The target is holo-[acyl-carrier-protein] synthase from Paenibacillaceae.

Target sequence: MILGVGMDLVDIDRFHKMANENEWLSERLLTDNENMAFMALTHPHRRAEWLAGRFAAKEALMKALGLALPKGIGMRDIEVLPDHWGKPVIVLSQAVHRQMNVPYVCHLSITHTATTAGAVVVVEQRMDV

Starting binder: MSDVTLTPEQIDSAEDYVTVAMNVLFAGDSDDDVEEAFRDLDNAFAGFSADEVEALADAISERSSGNERIELGIEHLRRLAARKRARQ

Co-folded model of the target and the binder:
């Protein structure tokens, strides 16, 4: 059963200062693991694009959960990093898991143009079959 | 009024969310961007009571004075709390 669908689009240009000048903002957006991956990026546009994609993914997840969004969940409770195959996947904090109380799966896709980053998230309840 | 209990983690998460949402999404001058940020705040704080939202707004206000964009977010949280009370 699908619990929700969320989508978000953001202008990559809005993230240039955060990516290249304003570390205090990126620290509020990213988990420690995400920040380690981000610090390995060197090209300014790729850094802005990467942050924009993470912001879009986290907003899309929060929209997908809607009223089911656990109380007190912030940007750093949603981690988006590539798996072994390079596919971006969502990992939610223990605080989210404690409050969900049902088995679930998050499906994520991130894409971008030269100017826009976008993400879509589908949250579904896992059914025992 | 003083019986609201929020954890430090809840206050930190709320402050981080308001700070990022208001500084990034409100970076443009578009009315659509402002309205999007406010809808995102409504969604993020839907699970809090009116008293809890007001307490979060107060706590964030004490930590983050002088930033115009964060202050707009705080004022929106106070409006959200008022809307929640009106529905009770």
């Amino acid at each position: 059963m699908i619990l929700g669908v969320g989508m978000d689009l953001v202008d990559i240009d809005r993230f240039h200062k955060m990516a290249n000048e304003n570390e205090w903002l990126s620290e509020r957006l990213l988990t420690d693991n995400e920040n380690m991956a981000f610090m390995a990026l060197t090209h300014p546009h790729r850094r802005a694009e990467w942050l924009a994609g993470r912001f879009a993914a986290k907003e899309a997840l929060m929209k997908a959960l809607g009223l089911a969004l656990p109380k007190g969940i912030g940007m750093r409770d949603i981690e988006v990093l590539p798996d072994h195959w390079g596919k971006p996947v969502i990992v939610l904090s223990q605080a989210v898991h404690r409050q969900m109380n049902v088995p679930y799966v998050c499906h994520l896709s991130i894409t971008h143009t030269a100017t826009t980053a976008g993400a879509v998230v589908v949250v579904e309840q896992r059914m025992d079959v | 009024m003083s019986d609201v209990t929020l954890t430090p983690e809840q206050i930190d998460s709320a402050e981080d969310y308001v700070t990022v949402a208001m500084n990034v999404l409100f970076a443009g001058d578009s009315d659509d961007d402002v309205e999007e940020a406010f809808r995102d705040l409504d969604n993020a704080f839907a699970g809090f009571s009116a008293d809890e939202v007001e307490a979060l707004a107060d706590a964030i206000s004490e930590r983050s004075s002088g930033n115009e964009r964060i202050e707009l977010g705080i004022e929106h949280l106070r409006r959200l709390a008022a809307r929640k009370r009106a529905r009770q």

Every structure and binding outcome here is predicted by computation, and none is measured.

Q: What does p.Ala44Phe do in the binder's second helix?

A: It brings a predicted gain and becomes the current lead. Ala44 only grazes target Met62 and Leu69, whereas Phe44 rests against Met62, probably filling hydrophobic space that a methyl group leaves open.

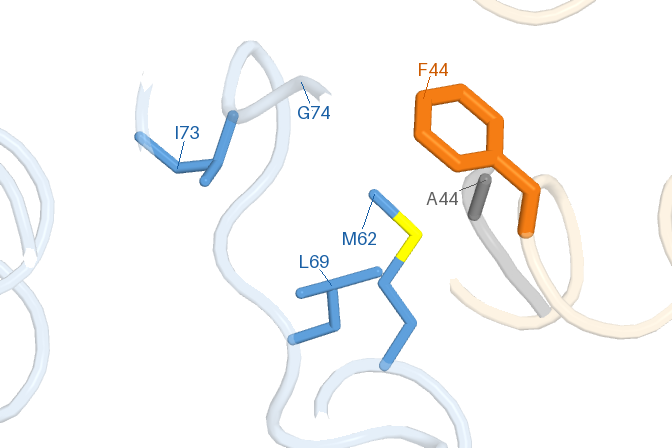
p.Ala44Phe beside target Met62 and Leu69, with the old side chain gray, the new one orange and target residues blue. Here and below, any dashes link polar atoms that lie close in one sampled model; the text counts only contacts that most of the models share.

Q: How does the current lead respond to p.Gln10Arg with p.Phe44Ile?

A: Predicted affinity decreases sharply, and the mutant cannot be placed reliably. Binder Gln10, in the first helix, lay against target Gly72, and Phe44 against Met62. Arginine might repel nearby target Lys71, or isoleucine might fit poorly; either edit could be responsible.

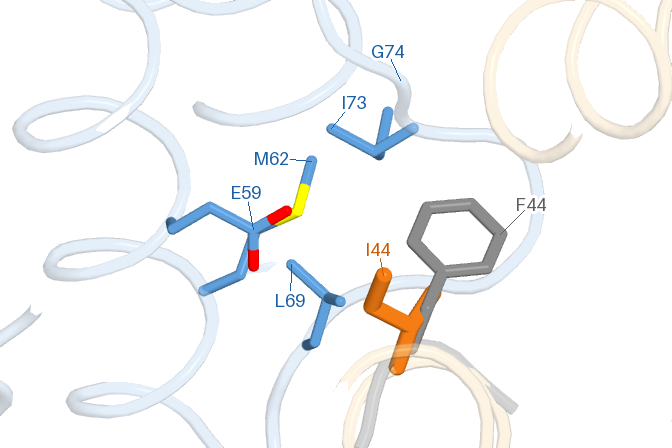
p.Phe44Ile laid onto the earlier pose, near target Met62 and Leu69.

Q: What follows from p.Asp33Arg, in the loop after the first helix?

A: A large predicted loss, with no dependable binding mode. Binder Asp33 formed a salt bridge with target Arg14, so this reversal probably turns attraction into repulsion.

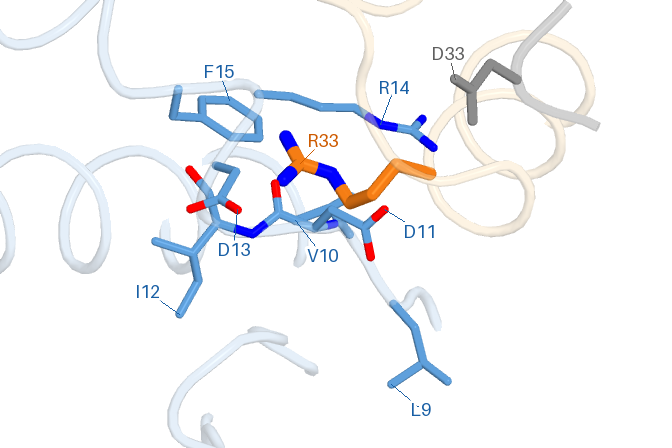
p.Asp33Arg laid onto the earlier pose, near target Asp11, Asp13 and Arg14.

Q: How do p.Glu15Tyr, p.Asp16Trp, p.Val20Lys and p.Leu25Arg fare together in the first helix?

A: They are predicted to be severely damaging, leaving the pose uncertain. Binder Glu15 skimmed target Arg28 and Asp16 paired with it, Val20 met Arg28, Leu29 and Phe55, and Leu25 met Phe55. Removing acids and putting positive charges on a hydrophobic patch could both contribute.

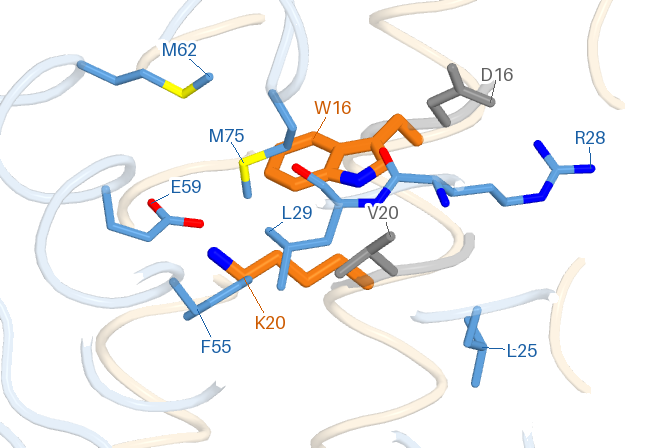
p.Asp16Trp and p.Val20Lys laid onto the earlier pose, near target Arg28, Leu29 and Phe55.

Q: What about p.Leu25Trp in the first helix and p.Arg39Glu in the second?

A: This mutant is a better predicted binder, and both edits join the current lead. Binder Trp25 keeps the backbone hydrogen bond to target Arg14 and lies against Val10 and Arg14 instead of Phe55. Binder Val24 shifts from target Met18 to Phe55. Position 39 makes no lasting contact either way, so the broad indole is the more visible explanation, though neither edit is tried alone.

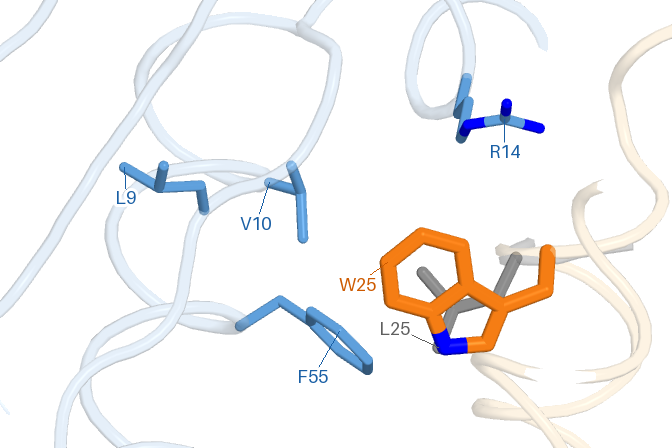
p.Leu25Trp with target Val10, Arg14 and Phe55.

Q: What is the effect of p.Ala27Met, in the first helix, with p.Asp33Pro?

A: Predicted affinity decreases. Binder Met27 keeps alanine's contact with target Arg14 and reaches Leu25, but Pro33 gives up the Arg14 salt bridge. Binder Trp25 also leaves target Val10, and binder Asp29 approaches the similarly charged target Asp13. These costs seem to outweigh the added contact.

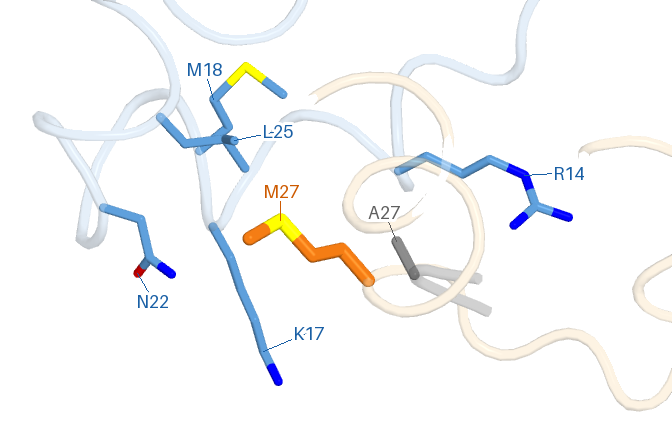
p.Ala27Met with target Arg14, Met18 and Leu25.

Q: Does p.Asn23Thr, in the first helix, change anything?

A: It is predicted to be tolerated, with no clear change, and is not kept. Binder Asn23 leans on target Leu25 while Thr23 merely brushes it, suggesting that this contact matters little.

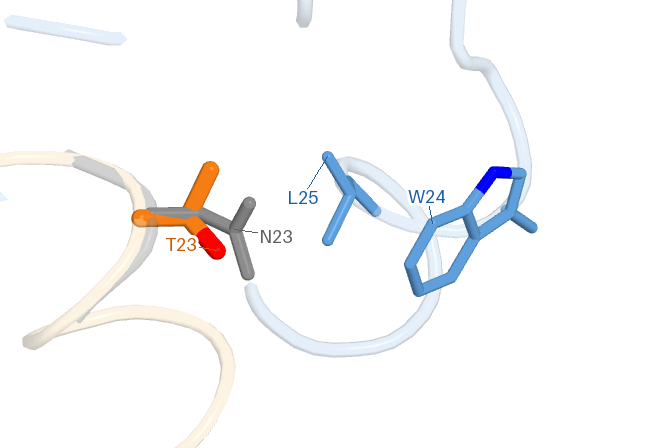
p.Asn23Thr beside target Trp24 and Leu25.

Q: How does the first helix take p.Glu9Ile, p.Tyr17Glu, p.Val20Thr and p.Ala21Asn?

A: The mutant is a poorer predicted binder. Binder Tyr17 hydrogen-bonded to target Glu59 and touched Met62 and Met75; Glu17 retains Met62 but sets acid against acid. Thr20 keeps target Phe55 while losing Arg28 and Leu29. Additions apparently fail to compensate: binder Ile9 settles against target Gly72, Asn21 meets Phe55 and hydrogen-bonds to Glu59, and Asp40 pairs with Lys63.

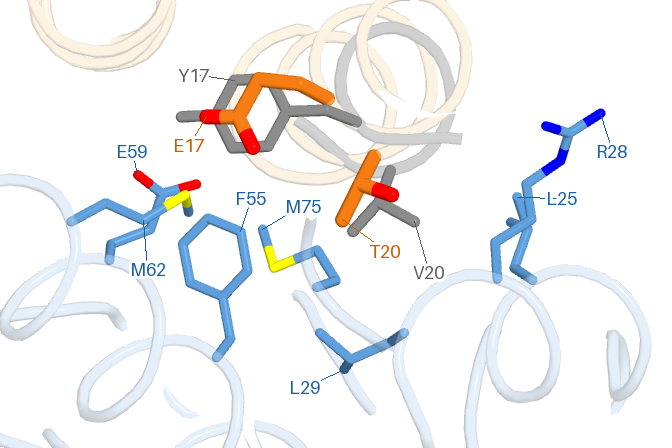
p.Val20Thr and p.Tyr17Glu with target Phe55, Glu59, Met62 and Met75.

Q: What happens with p.Glu15Gln and p.Asp16Gly?

A: The predicted loss is large. Binder position 15 stays at the fringe of target Arg28, while Gly16 forfeits the salt bridge to it. Losing two acids may weaken attraction, and glycine may also loosen the helix.

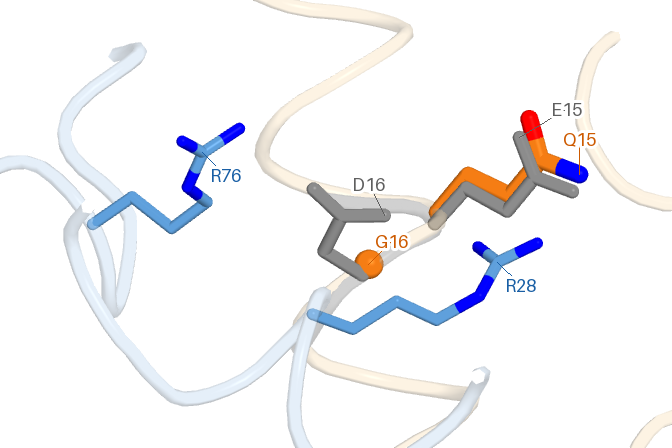
p.Asp16Gly and p.Glu15Gln near target Arg28 and Arg76.

Q: What comes of p.Gln10Asn, p.Tyr17Trp, p.Asp33Ala and the second-helix edit p.Asp40Tyr?

A: Predicted affinity decreases steeply, and no trustworthy pose emerges. The binder sheds Asp40, which sat near acidic target Asp8 and Glu59, but also alters its Gly72 contact and loses the groups that bonded to Glu59 and Arg14. Blame cannot be assigned to one edit.

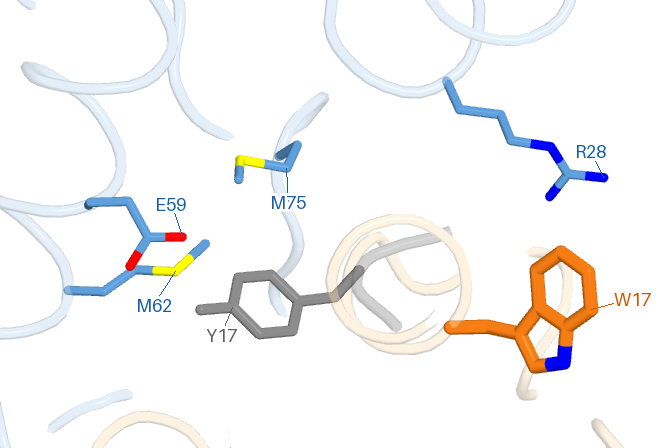
p.Tyr17Trp laid onto the earlier pose, near target Glu59, Met62 and Met75.

Q: How does p.Ser13Thr, in the first helix, fare with p.Val20Tyr?

A: The pair is predicted to be highly damaging, and its placement is unreliable. Binder Ser13 hydrogen-bonded to the backbone of target Gly72, and Val20 nestled among Arg28, Leu29 and Phe55. Either larger replacement may crowd its site.

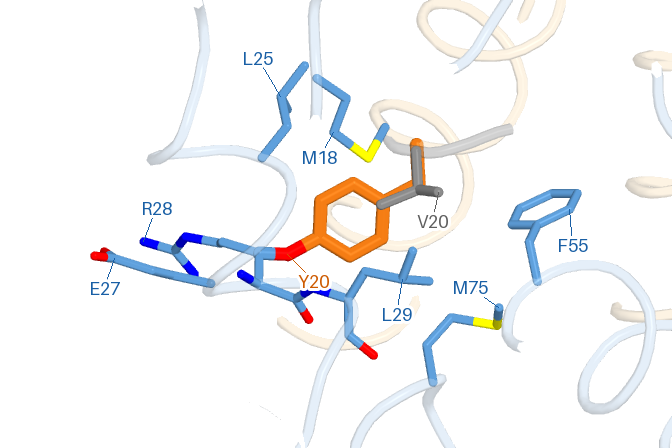
p.Val20Tyr among target Arg28, Leu29, Phe55 and Met75.

Q: And p.Gln10Lys, p.Asp16Glu, p.Tyr17Leu and p.Ala27Trp?

A: They give a much poorer predicted binder, without a credible pose. The original residues contacted target Gly72, Arg28, Glu59 and Arg14, respectively. Leucine cannot supply tyrosine's hydrogen bond and tryptophan may be too bulky, but the effects are inseparable.

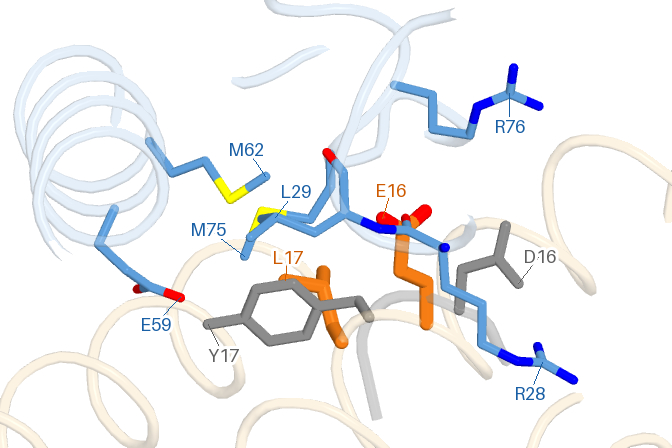
p.Tyr17Leu and p.Asp16Glu laid onto the earlier pose, near target Arg28, Glu59 and Met62.

Q: What results from p.Glu9Asn and p.Ala27Tyr, with p.Gly47Gln and p.Phe48Asn in the loop after the second helix?

A: A heavy predicted loss, with the binding mode unresolved. Binder Glu9 and Gly47 made only glancing contacts, whereas Ala27 touched target Arg14 and Phe48 lay along Lys71. Crowding at 27, losing the ring at 48 or reshaping the loop could each matter.

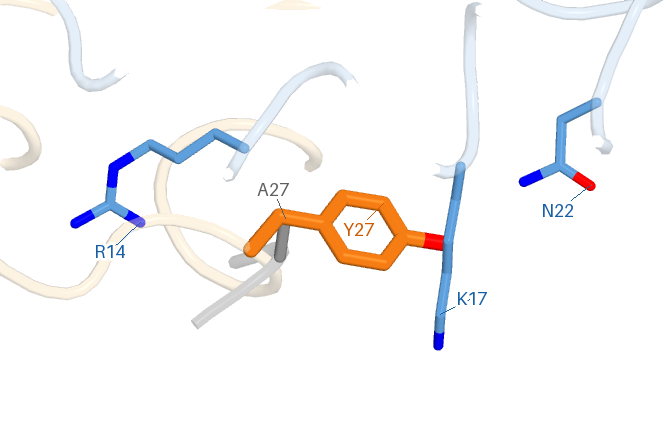
p.Ala27Tyr laid onto the earlier pose, near target Arg14, Lys17 and Asn22.

Q: What do p.Gln10Glu, p.Val20Ile, p.Asn23Thr and the loop edit p.Ala46Leu do together?

A: They are predicted to be advantageous, and all four enter the current lead. Binder Glu10 adds target Lys71 to its Gly72 contact, Ile20 trades Leu29 for Met75, and Thr23 moves from Leu25 to Trp24. Leu46 covers target Gly66 and Leu67, where alanine scarcely reached Leu67. Binder Ser13 and Phe44 pick up target Ile73 and Leu69, although the Ser13 hydrogen bond and Asp16 salt bridge disappear. Better hydrophobic fit is a plausible cause, and Thr23 was neutral alone.

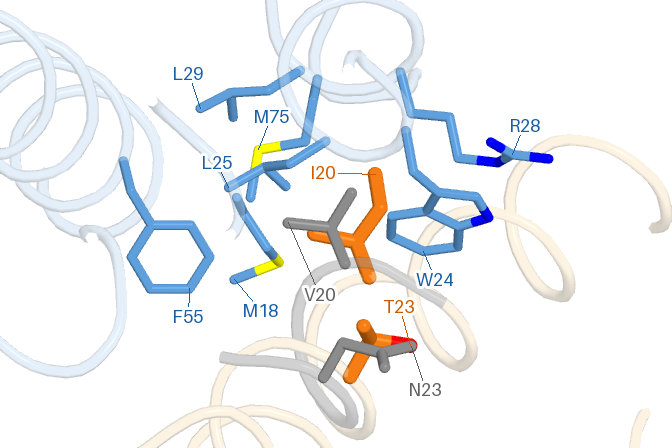
p.Val20Ile and p.Asn23Thr with target Trp24, Arg28, Phe55 and Met75.

Q: What does p.Leu46Ala do alongside p.Val53Ile in the third helix?

A: Predicted affinity decreases. Binder Ala46 loses target Gly66 and most of its hold on Leu67, although Asp16 regains its bridge to target Arg28. Neither residue at 53 engages the target consistently, which points to Leu46 as useful without isolating it.

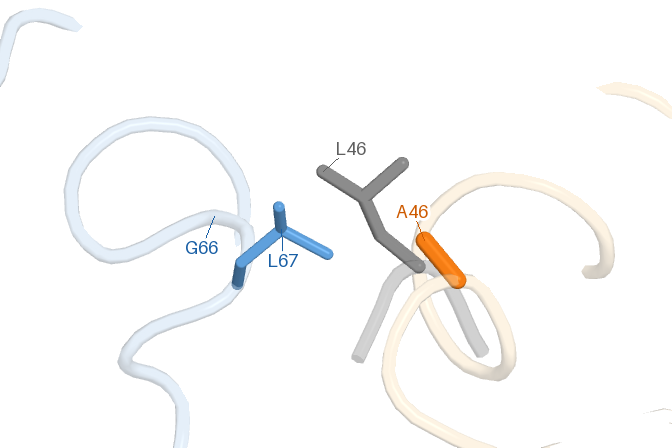
p.Leu46Ala beside target Gly66 and Leu67.

Q: How does p.Arg87Glu, in the fourth helix, compare with the current lead?

A: It is predicted to be tolerated, essentially level, and is not adopted. Neither side chain makes a persistent target contact, which probably explains the indifference to charge.

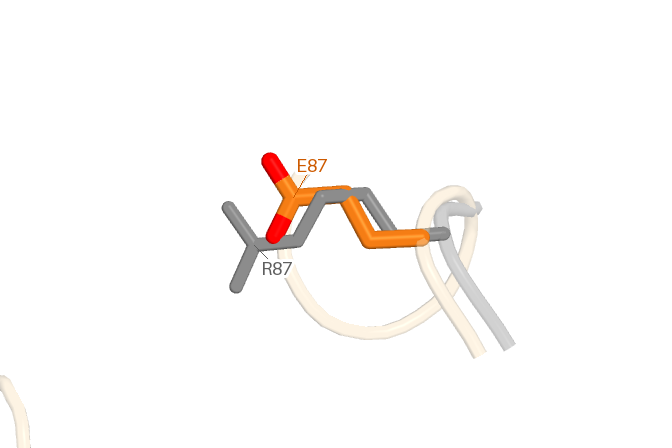
p.Arg87Glu, with no target residue close enough to draw.

The best design overall carries p.Gln10Glu, p.Val20Ile, p.Asn23Thr, p.Leu25Trp, p.Arg39Glu, p.Ala44Phe and p.Ala46Leu. It is a far better predicted binder than the start, with a confidently modelled interface.

Final binder: MSDVTLTPEEIDSAEDYVTIAMTVWFAGDSDDDVEEAFEDLDNFFLGFSADEVEALADAISERSSGNERIELGIEHLRRLAARKRARQ

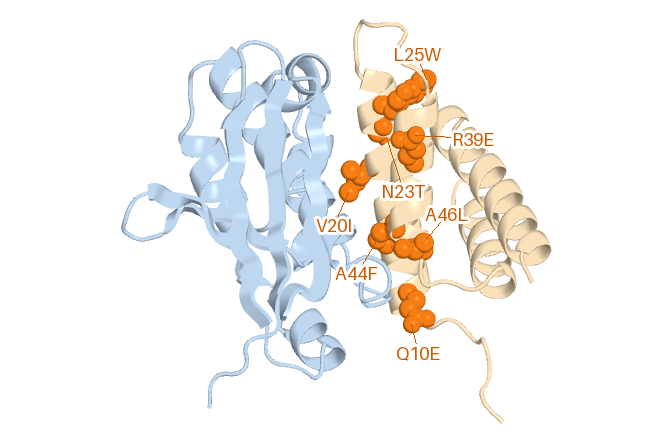
The final complex, with the target pale blue, the binder pale orange and side chains that differ from the start as orange spheres.

The predictions favor hydrophobic coverage by the binder's first two helices and the following loop. At binder position 44 they favor phenylalanine against target Met62 and Leu69, the only gain traced to a single edit. Combined edits support a branched aliphatic at 20 against target Phe55 and Met75, tyrosine at 17 bonding to Glu59, tryptophan at 25 near Arg14, leucine at 46 over Gly66 and Leu67, and phenylalanine at 48 along Lys71.

Around this core, they favor acids facing the target's basic residues. In the final model, binder Glu10 and Glu52 meet target Lys71, while Asp32 and Glu36 bridge to Arg14, which Asp33 did earlier. The clearest thing to avoid is a positive charge at binder position 33. With less certainty, because other edits accompanied them, the predictions also disfavor basic residues at 10, glycine at 16, replacing Tyr17, polar or aromatic residues at 20, and bulky ones at 27.